The target is the DUF4939 domain-containing protein from Austropuccinia psidii MF-1.

Target sequence: MKAPEFFDGTQPFKVRSFIQSCQLIFHNDTVNFSQDRKKVLYATSFLIGRAEKWMEPYLFNLTNQDPRYLLNYWTLFESQLFTLFGDPNEVR

Starting nanobody, numbered sequentially along the chain: QVQLQESGGGLVQAGGSLRLSCAASGSISSIDVMGWYRQAPGKQREFVAISIRQKNFYAGSVKGRFTISRDNAKNTVYLQMNSLEPEDTAVYYCNVDADDDDYWGQGTQVTVSA

The predicted pose of the binder on its target:
Amino acid sequence: MKAPEFFDGTQPFKVRSFIQSCQLIFHNDTVNFSQDRKKVLYATSFLIGRAEKWMEPYLFNLTNQDPRYLLNYWTLFESQLFTLFGDPNEVR
Amino acid sequence: QVQLQESGGGLVQAGGSLRLSCAASGSISSIDVMGWYRQAPGKQREFVAISIRQKNFYAGSVKGRFTISRDNAKNTVYLQMNSLEPEDTAVYYCNVDADDDDYWGQGTQVTVSA
């Protein structure tokens, strides 16, 4: 199974392919990825540059105490990635 | 179930170095995340360093001075702390995300004297 390419947030057209690569990994290992938190942490391990800097505050508190929702919900992580680094002219 | 054993804390003078270790044992099929947090007296626990699979992240206050590393064969995470400052004084906690659960060590005291 091919791991995702590292994602630096500088090439908006790559957001979709990065997400799709992660999702393929999740679908082929549903036991390990039964929780969205594990999915978000997996994707986070491939972030570099600007994308890494965006994610760092959320990693600041990995306990359930820190709210930010982002680490616990794949759909929110995905939505934020498209919003922050995606192509503003792309509808989906 | 996972048990964590921290070691390596102690008293050191400013400018010195310490290396913390945290070994995970028990029924473990996979470990995704290993890391270090710290809590100074009267303060909230704060992030120090975390290793997620093949990538390491550091708090800004420790970048360049601390290095996290893992030995996956031993399920052990290390924190090499160089150029220690009095503000690094805290209880350091190992944190491991394994088998759908989040585990914490009892903590090891690090004290940096001026």

Every structure and every binding outcome described here is a computational estimate based on predicted interfaces; none has been measured in the laboratory.

Q: The first variant carries one mutation, Arg53Gly, in CDR2 of the binder. In the starting design, which is the current lead, Arg53 lies against the target's Tyr42. What happens to predicted binding when that long, charged side chain is removed?

A: The mutation is predicted to be harmless, with binding about the same, and the current lead stays as it is. Gly53 makes no lasting contact with the target, but the binder's Ile31 now rests on the target's Phe33 and Tyr42. Those new hydrophobic contacts may offset what Arg53 gave up.

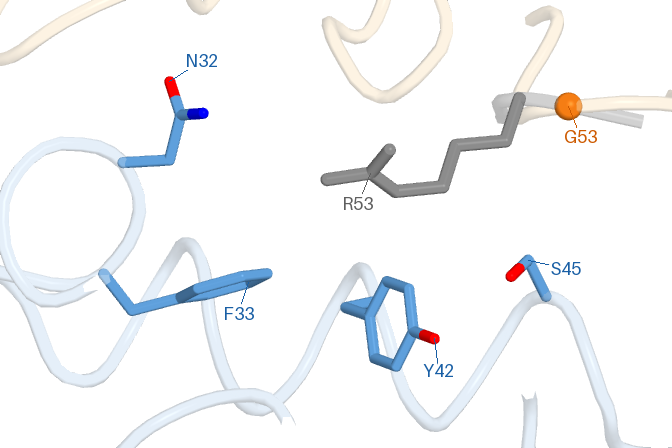
Close-up of Arg53Gly, with the old side chain in gray, the new residue in orange and the target's Asn32, Phe33, Tyr42 and Ser45 in blue. Only one of the repeated predictions is pictured each time, with dashes for its possible hydrogen bonds; some don't hold up in repeat predictions, and the text doesn't count them.

Q: The next variant returns to Arg53 and carries Asp102Asn in CDR3. Asp102 only grazes the target's Arg37. What does replacing its negative charge with a neutral amide do?

A: Predicted binding is stronger, and this variant becomes the current lead, so Asn102 is carried forward. Asn102 now sits against the target's Thr63. CDR3 is crowded with aspartates, so losing one negative charge may ease repulsion within the loop, though the contacts alone do not prove it.

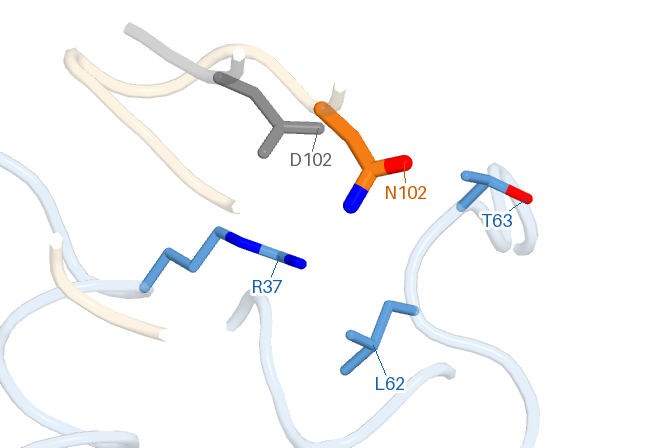
Close-up of Asp102Asn, with the target's Arg37, Leu62 and Thr63.

Q: Arg53Gly comes up again, this time in the lead that carries Asn102. Here the binder's Arg53 touches both Tyr42 and Ser45 of the target. Does the mutation behave as it did before?

A: No: this time the modelled interaction gets weaker, and the current lead keeps Arg53. Gly53 again has no lasting contact. Ile31 reaches the target's Phe33 and Ile52 reaches Ser45, but Ser30 loses its hydrogen bond to the target's Lys38, and the binder's Tyr37 leaves Phe60. A likely reading is that Arg53 has more to lose in this background, so the value of a residue depends on its surroundings.

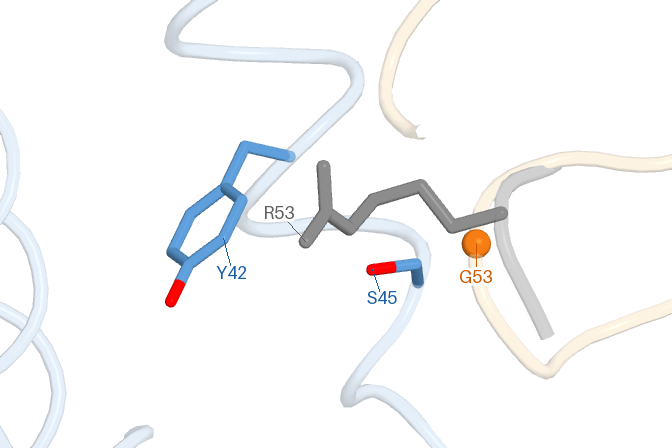
Close-up of Arg53Gly in the background with Asn102, with the target's Tyr42 and Ser45.

Q: Also in CDR2, Phe57 is nestled among the target's Thr44, Glu52 and Leu59. The variant is Phe57Arg, which swaps an aromatic ring for a flexible positive charge. Can arginine fill the same role?

A: The mutation is computed to be very unfavorable, and the current lead is unchanged. The model no longer places the binder reliably, so there are no new contacts to interpret. The loss probably reflects giving up a hydrophobic aromatic side chain that touches Leu59, a trade that the nearby acidic Glu52 does not make good.

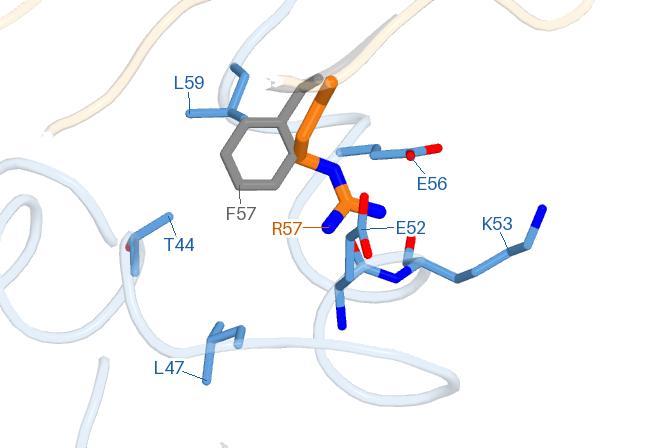
Close-up of Phe57Arg, laid onto the earlier design's pose, with the target's Thr44, Leu47, Glu52, Lys53, Glu56 and Leu59.

Q: Three mutations now arrive together: Asp32Tyr in CDR1, Arg53Phe in CDR2 and Asp97Glu in CDR3. Asp32 forms a salt bridge with the target's Lys38, Arg53 touches Tyr42 and Ser45, and Asp97 forms a salt bridge with Arg37. What is the combined effect?

A: Together they are predicted to be helpful, and all three enter the current lead. Tyr32 rests on the target's Lys38, Phe53 spreads over Lys38, Leu41 and Tyr42, and Glu97 keeps the salt bridge with Arg37 while also lying against it. The binder's Asp99 gains a salt bridge with Lys38 and a backbone hydrogen bond to Gln35. Some contacts made by Ser30, Val33 and Tyr37 disappear. Added aromatic surface is a plausible contributor, but this variant cannot divide the credit.

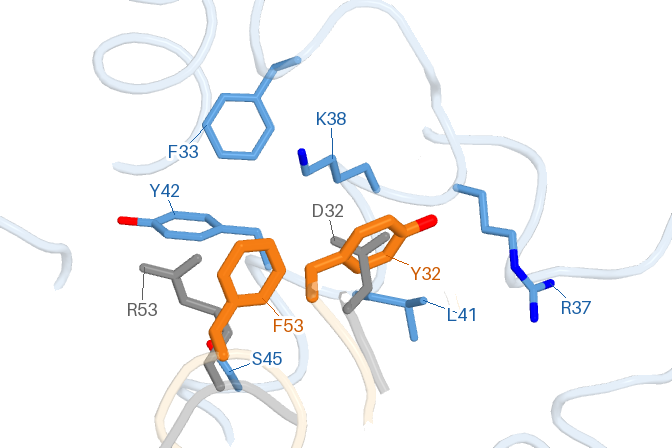
Close-up of Arg53Phe and Asp32Tyr, with the target's Phe33, Arg37, Lys38, Leu41, Tyr42 and Ser45.

Q: Another trio, all in CDR2, is Phe53Tyr, Asn56Ala and Ala59Glu. Phe53 covers the target's Lys38, Leu41 and Tyr42, Asn56 has no lasting contact, and Ala59 only brushes Phe60. How does the set fare?

A: Predicted binding is weaker, and the current lead stands. Tyr53 touches the target's Tyr42 and Ser45 but no longer Lys38 or Leu41. Ala56 merely brushes Glu52, and Glu59 finds no lasting partner. Elsewhere, Asp99 loses both its links to the target, and Trp104 leaves Thr63. With three changes at once, the blame cannot yet be assigned.

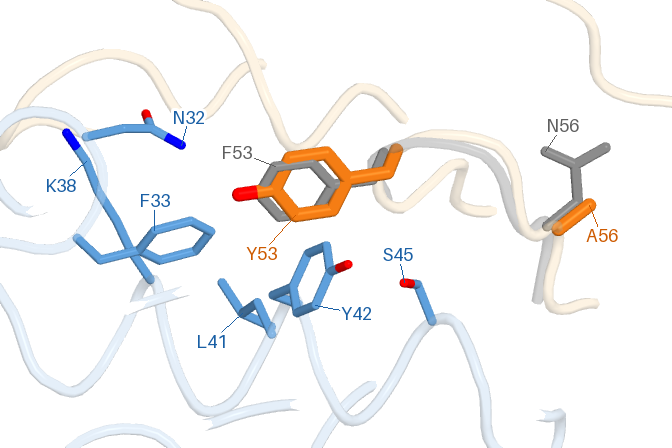
Close-up of Phe53Tyr and Asn56Ala, with the target's Asn32, Phe33, Lys38, Leu41, Tyr42 and Ser45.

Q: This variant isolates one of those changes, Phe53Tyr. The starting point is the same: Phe53 lies over the target's Lys38, Leu41 and Tyr42. What does adding a single hydroxyl group do?

A: On its own, the mutation is predicted to be harmful, so Phe53 stays in the current lead. Tyr53 keeps Leu41 and Tyr42 and adds Ser45, but loses Lys38. The binder's Asp100 takes over the salt bridge with Lys38, while Asp99 loses that bridge and its backbone hydrogen bond to Gln35. The extra polarity probably suits this largely hydrophobic contact less well.

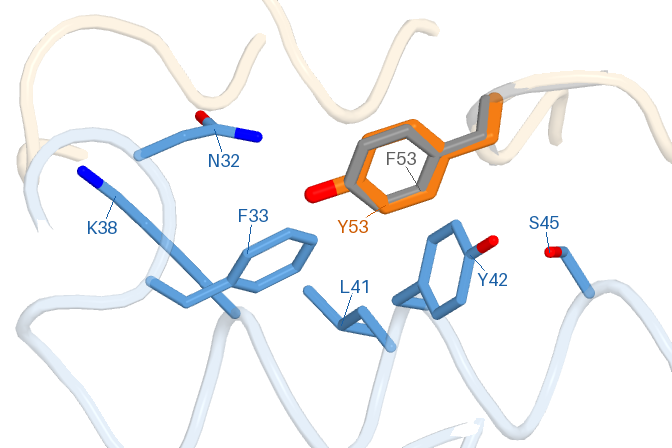
Close-up of Phe53Tyr alone, with the target's Asn32, Phe33, Lys38, Leu41, Tyr42 and Ser45.

Q: Back in CDR3, Asn102 has only a light touch on the target's Thr63 in this background. The variant is Asn102Gly. Does the asparagine side chain matter?

A: Predicted binding is essentially unchanged, and the current lead keeps Asn102. Gly102 has no lasting contact with the target. Since glycine does as well as asparagine, the earlier gain at this position may owe more to removing aspartate's charge than to anything asparagine adds.

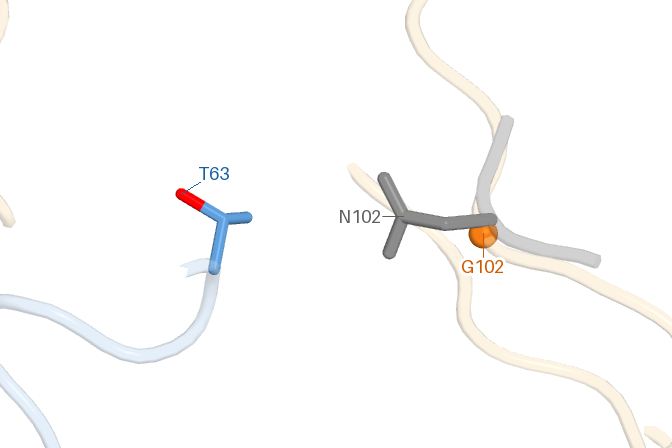
Close-up of Asn102Gly, with the target's Thr63.

Q: In CDR1, the binder's Tyr32 rests on the target's Lys38. The variant is Tyr32Lys. What does a lysine do here?

A: The modelled interaction gets much weaker, and the current lead keeps Tyr32. Lys32 holds no lasting contact, and the binder's Trp104 also comes away from Thr63. Like charges repel, so a lysine facing the target's Lys38, with Arg37 close by, is a likely cause.

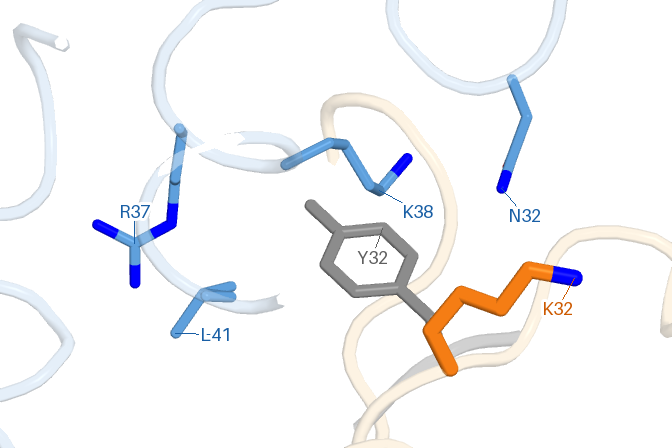
Close-up of Tyr32Lys, with the target's Asn32, Arg37, Lys38 and Leu41.

Q: Ile50, in CDR2, makes hydrophobic contact with the target's Leu59 and Leu62. The variant is Ile50Ala, which trims that side chain to a stub. Is the lost contact costly?

A: Far from it: the mutation is computed to be highly favorable, and Ala50 joins the current lead. Ala50 itself only skims Leu62. Around it, however, the binder's Ile52 now reaches Leu62, and Tyr37 settles on Thr63. The smaller side chain probably gives its neighbors room to sit closer to the target.

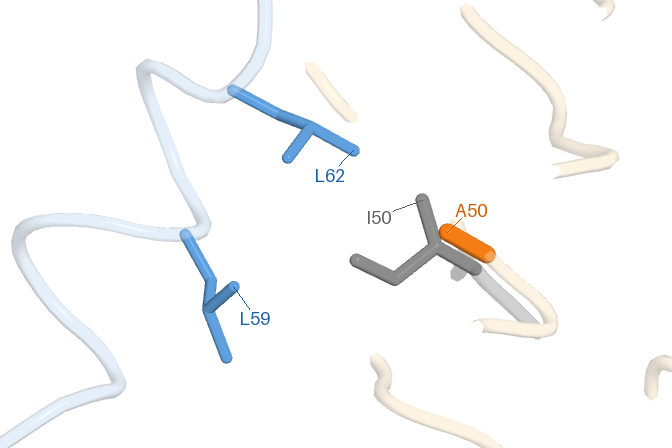
Close-up of Ile50Ala, with the target's Leu59 and Leu62.

Q: Position 53 is tested again with Phe53Arg, which restores the residue of the starting design. Phe53 still covers the target's Lys38, Leu41 and Tyr42. How does arginine compare in this newer background?

A: Predicted binding is weaker, and Phe53 remains in the current lead. Arg53 touches the target's Tyr42 and Ser45 but gives up Lys38 and Leu41. Asp100 replaces Asp99 as the partner of both Gln35 and Lys38. A positive charge is probably a poorer match than a phenyl ring for a site that includes Leu41 and the positively charged Lys38.

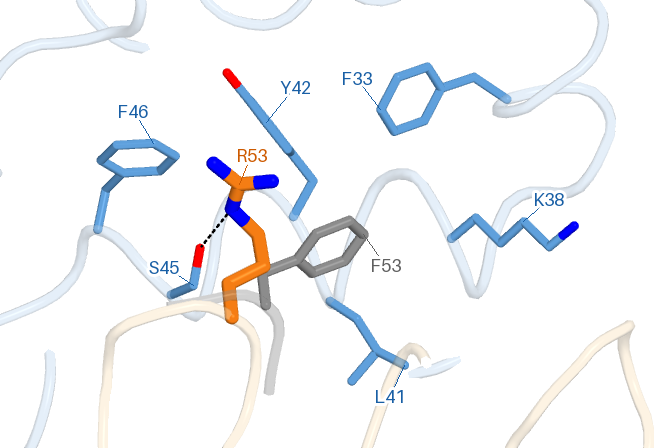
Close-up of Phe53Arg, with the target's Phe33, Lys38, Leu41, Tyr42, Ser45 and Phe46.

Q: Ser30, in CDR1, sits at the margin and just reaches the target's Lys38. The variant is Ser30Thr, which adds one methyl group. Does it register?

A: It is predicted to be harmless, with no real change, and the current lead keeps Ser30. Thr30 has no lasting contact with the target. The light touch that is lost seems to carry little weight.

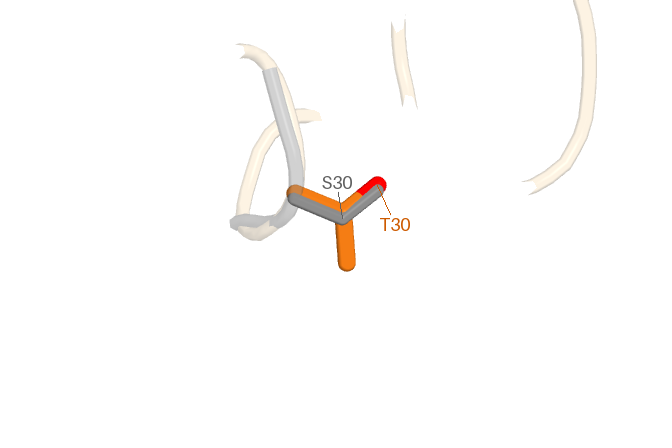
Close-up of Ser30Thr, where no target residue is close enough to be drawn.

Q: Three larger side chains come in together: Val33Phe in CDR1, with Phe53Trp and Gln54Trp in CDR2. Val33 lightly touches the target's Leu41 and Leu62, Phe53 covers Lys38, Leu41 and Tyr42, and Gln54 has no lasting contact. What does the added bulk do?

A: The combination is computed to be strongly unfavorable, and none of it is carried forward. There is no shortage of new contacts: Phe33 rests on the target's Leu62, Trp53 touches Phe33, Lys38, Tyr42 and Ser45, and Trp54 reaches Ser45 and Phe46. But Lys63 loses its salt bridge with Glu56, and the binder's Ile52 shifts from Leu62 to Leu59. The bulk may push the binder out of its better fit, though no single mutation can be blamed.

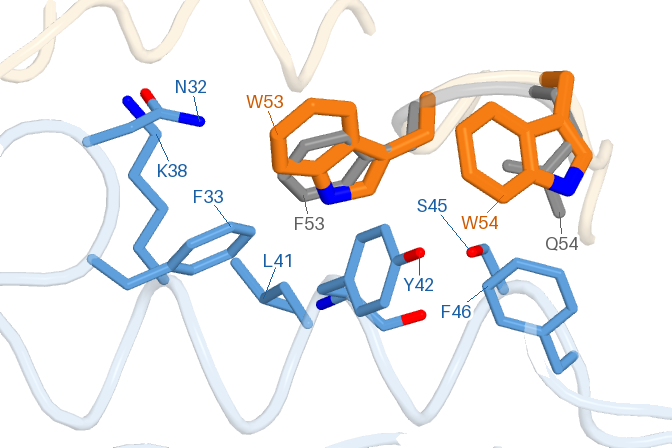
Close-up of Phe53Trp and Gln54Trp, with the target's Asn32, Phe33, Lys38, Leu41, Tyr42, Ser45 and Phe46.

Q: The variant Tyr32Asp puts the starting design's residue back in CDR1. Tyr32 rests on the target's Lys38, a residue that an aspartate could pair with by charge. Which does the model prefer?

A: The modelled interaction gets weaker with aspartate, so Tyr32 stays in the current lead. Asp32 does form a salt bridge with Lys38, but Asp99 loses its own salt bridge there, along with its backbone hydrogen bond to Gln35, and Glu97 no longer lies against Arg37. One new charge pair seems to come at the expense of others already in place.

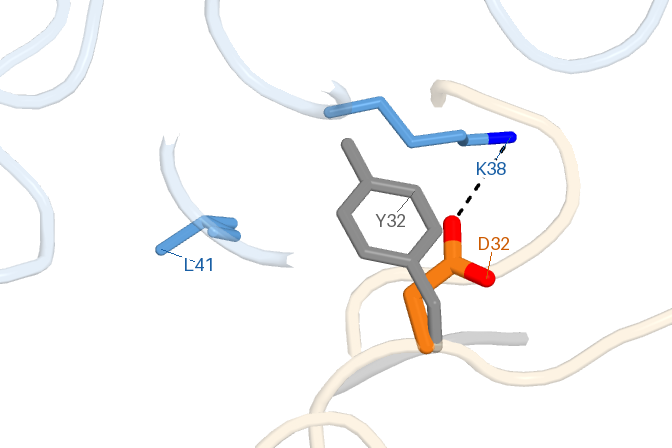
Close-up of Tyr32Asp, with the target's Lys38 and Leu41.

Q: Ala50 only skims the target's Leu62. The variant Ala50Trp puts the largest side chain at this CDR2 position. Do the extra contacts help?

A: Predicted binding is much weaker, and the current lead keeps Ala50. Trp50 lies against Leu62 and its side chain hydrogen-bonds to the backbone of Leu59, yet the result is still poor. This agrees with the idea that space is tight here and that size costs more than contact gains.

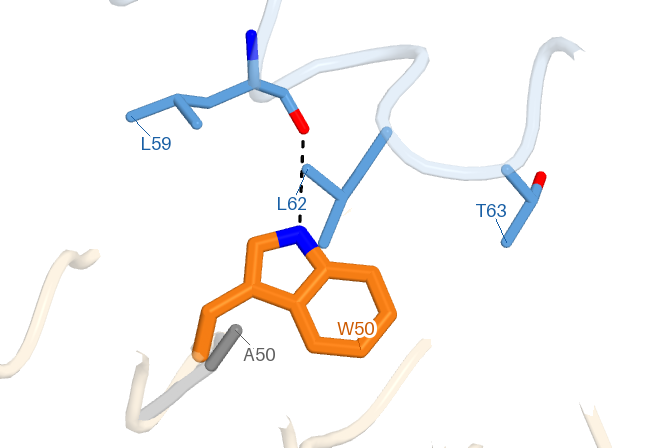
Close-up of Ala50Trp, with the target's Leu59, Leu62 and Thr63.

Q: In CDR3, Asp99 makes a salt bridge with the target's Lys38 and a backbone hydrogen bond to Gln35. The variant Asp99Glu keeps the charge and lengthens the side chain. Is charge alone enough?

A: The mutation is predicted to be harmful, and Asp99 stays in the current lead. Glu99 retains both interactions and also lies against Lys38, but the binder's Ile52 loses Leu62. The longer side chain may disturb the fit nearby, although the contacts give only a partial explanation.

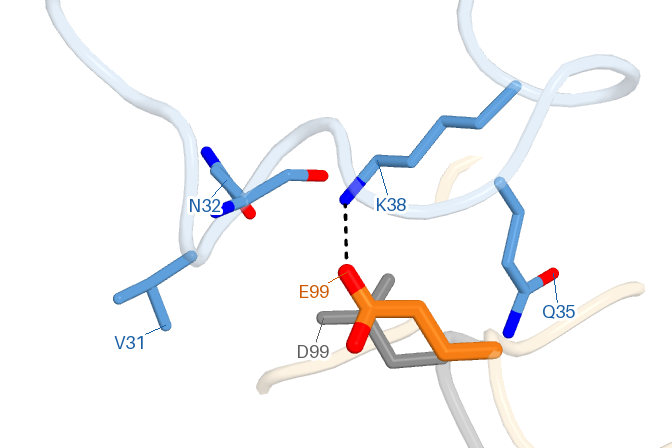
Close-up of Asp99Glu, with the target's Val31, Asn32, Gln35 and Lys38.

Q: Tyr58, in CDR2, just brushes the target's Phe60. The variant Tyr58Phe removes its hydroxyl group. Is that group needed?

A: Apparently not: predicted binding is about the same, and the current lead keeps Tyr58. Phe58 brushes Phe60 just as lightly, which suggests that the hydroxyl contributes little to this interface.

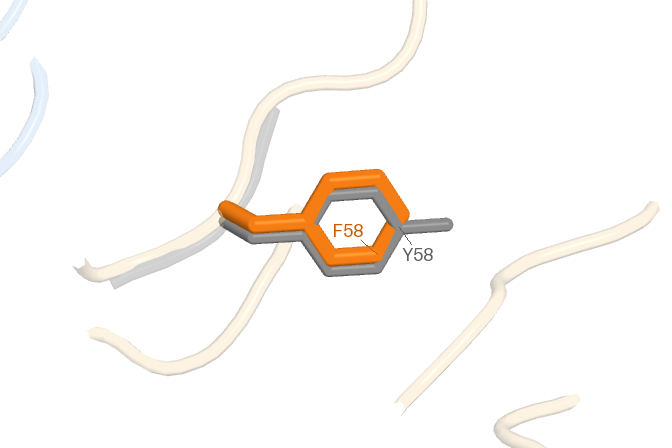
Close-up of Tyr58Phe, where no target residue is close enough to be drawn.

The overall best is the lead that arose with Ile50Ala. It differs from the starting design by Asp32Tyr, Ile50Ala, Arg53Phe, Asp97Glu and Asp102Asn, and its predicted binding is far stronger than that of the start.

Final sequence: QVQLQESGGGLVQAGGSLRLSCAASGSISSIYVMGWYRQAPGKQREFVAASIFQKNFYAGSVKGRFTISRDNAKNTVYLQMNSLEPEDTAVYYCNVEADDDNYWGQGTQVTVSA

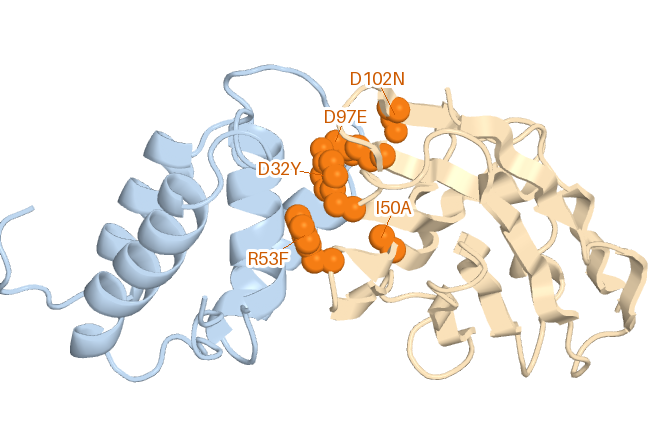
The whole final complex, with the target in pale blue, the binder in pale orange and the side chains that differ from the start shown as orange spheres.

Taken together, the predictions favor a binder that lays aromatic and hydrophobic side chains over the target's Leu41, Tyr42, Leu59 and Leu62, and sets acidic ones beside its Arg37 and Lys38. At position 53, phenylalanine is preferred to tyrosine and arginine; tryptophan was seen only alongside other changes. At 57, an aromatic residue appears important, and arginine is a poor substitute. At 32, tyrosine is favored over aspartate, and lysine is to be avoided next to Lys38. Position 50 calls for a small residue: alanine is preferred to isoleucine and, by a wide margin, to tryptophan.

In CDR3, aspartate at 99 is favored over the longer glutamate. Glutamate at 97 pairs with Arg37, but its advantage over aspartate was never isolated. At 102, a neutral or absent side chain does better than aspartate or just as well as asparagine, so there is little reason to put a charge there. Lys55 and Lys63 pair with the target's Glu52 and Glu56 in the final model, and seem worth keeping, though neither was varied. Positions 30 and 58 tolerate the small changes tried. The broader lesson is that more contacts do not guarantee a better prediction: bulk at 50, or an extra salt bridge at 32, can cost more than it brings.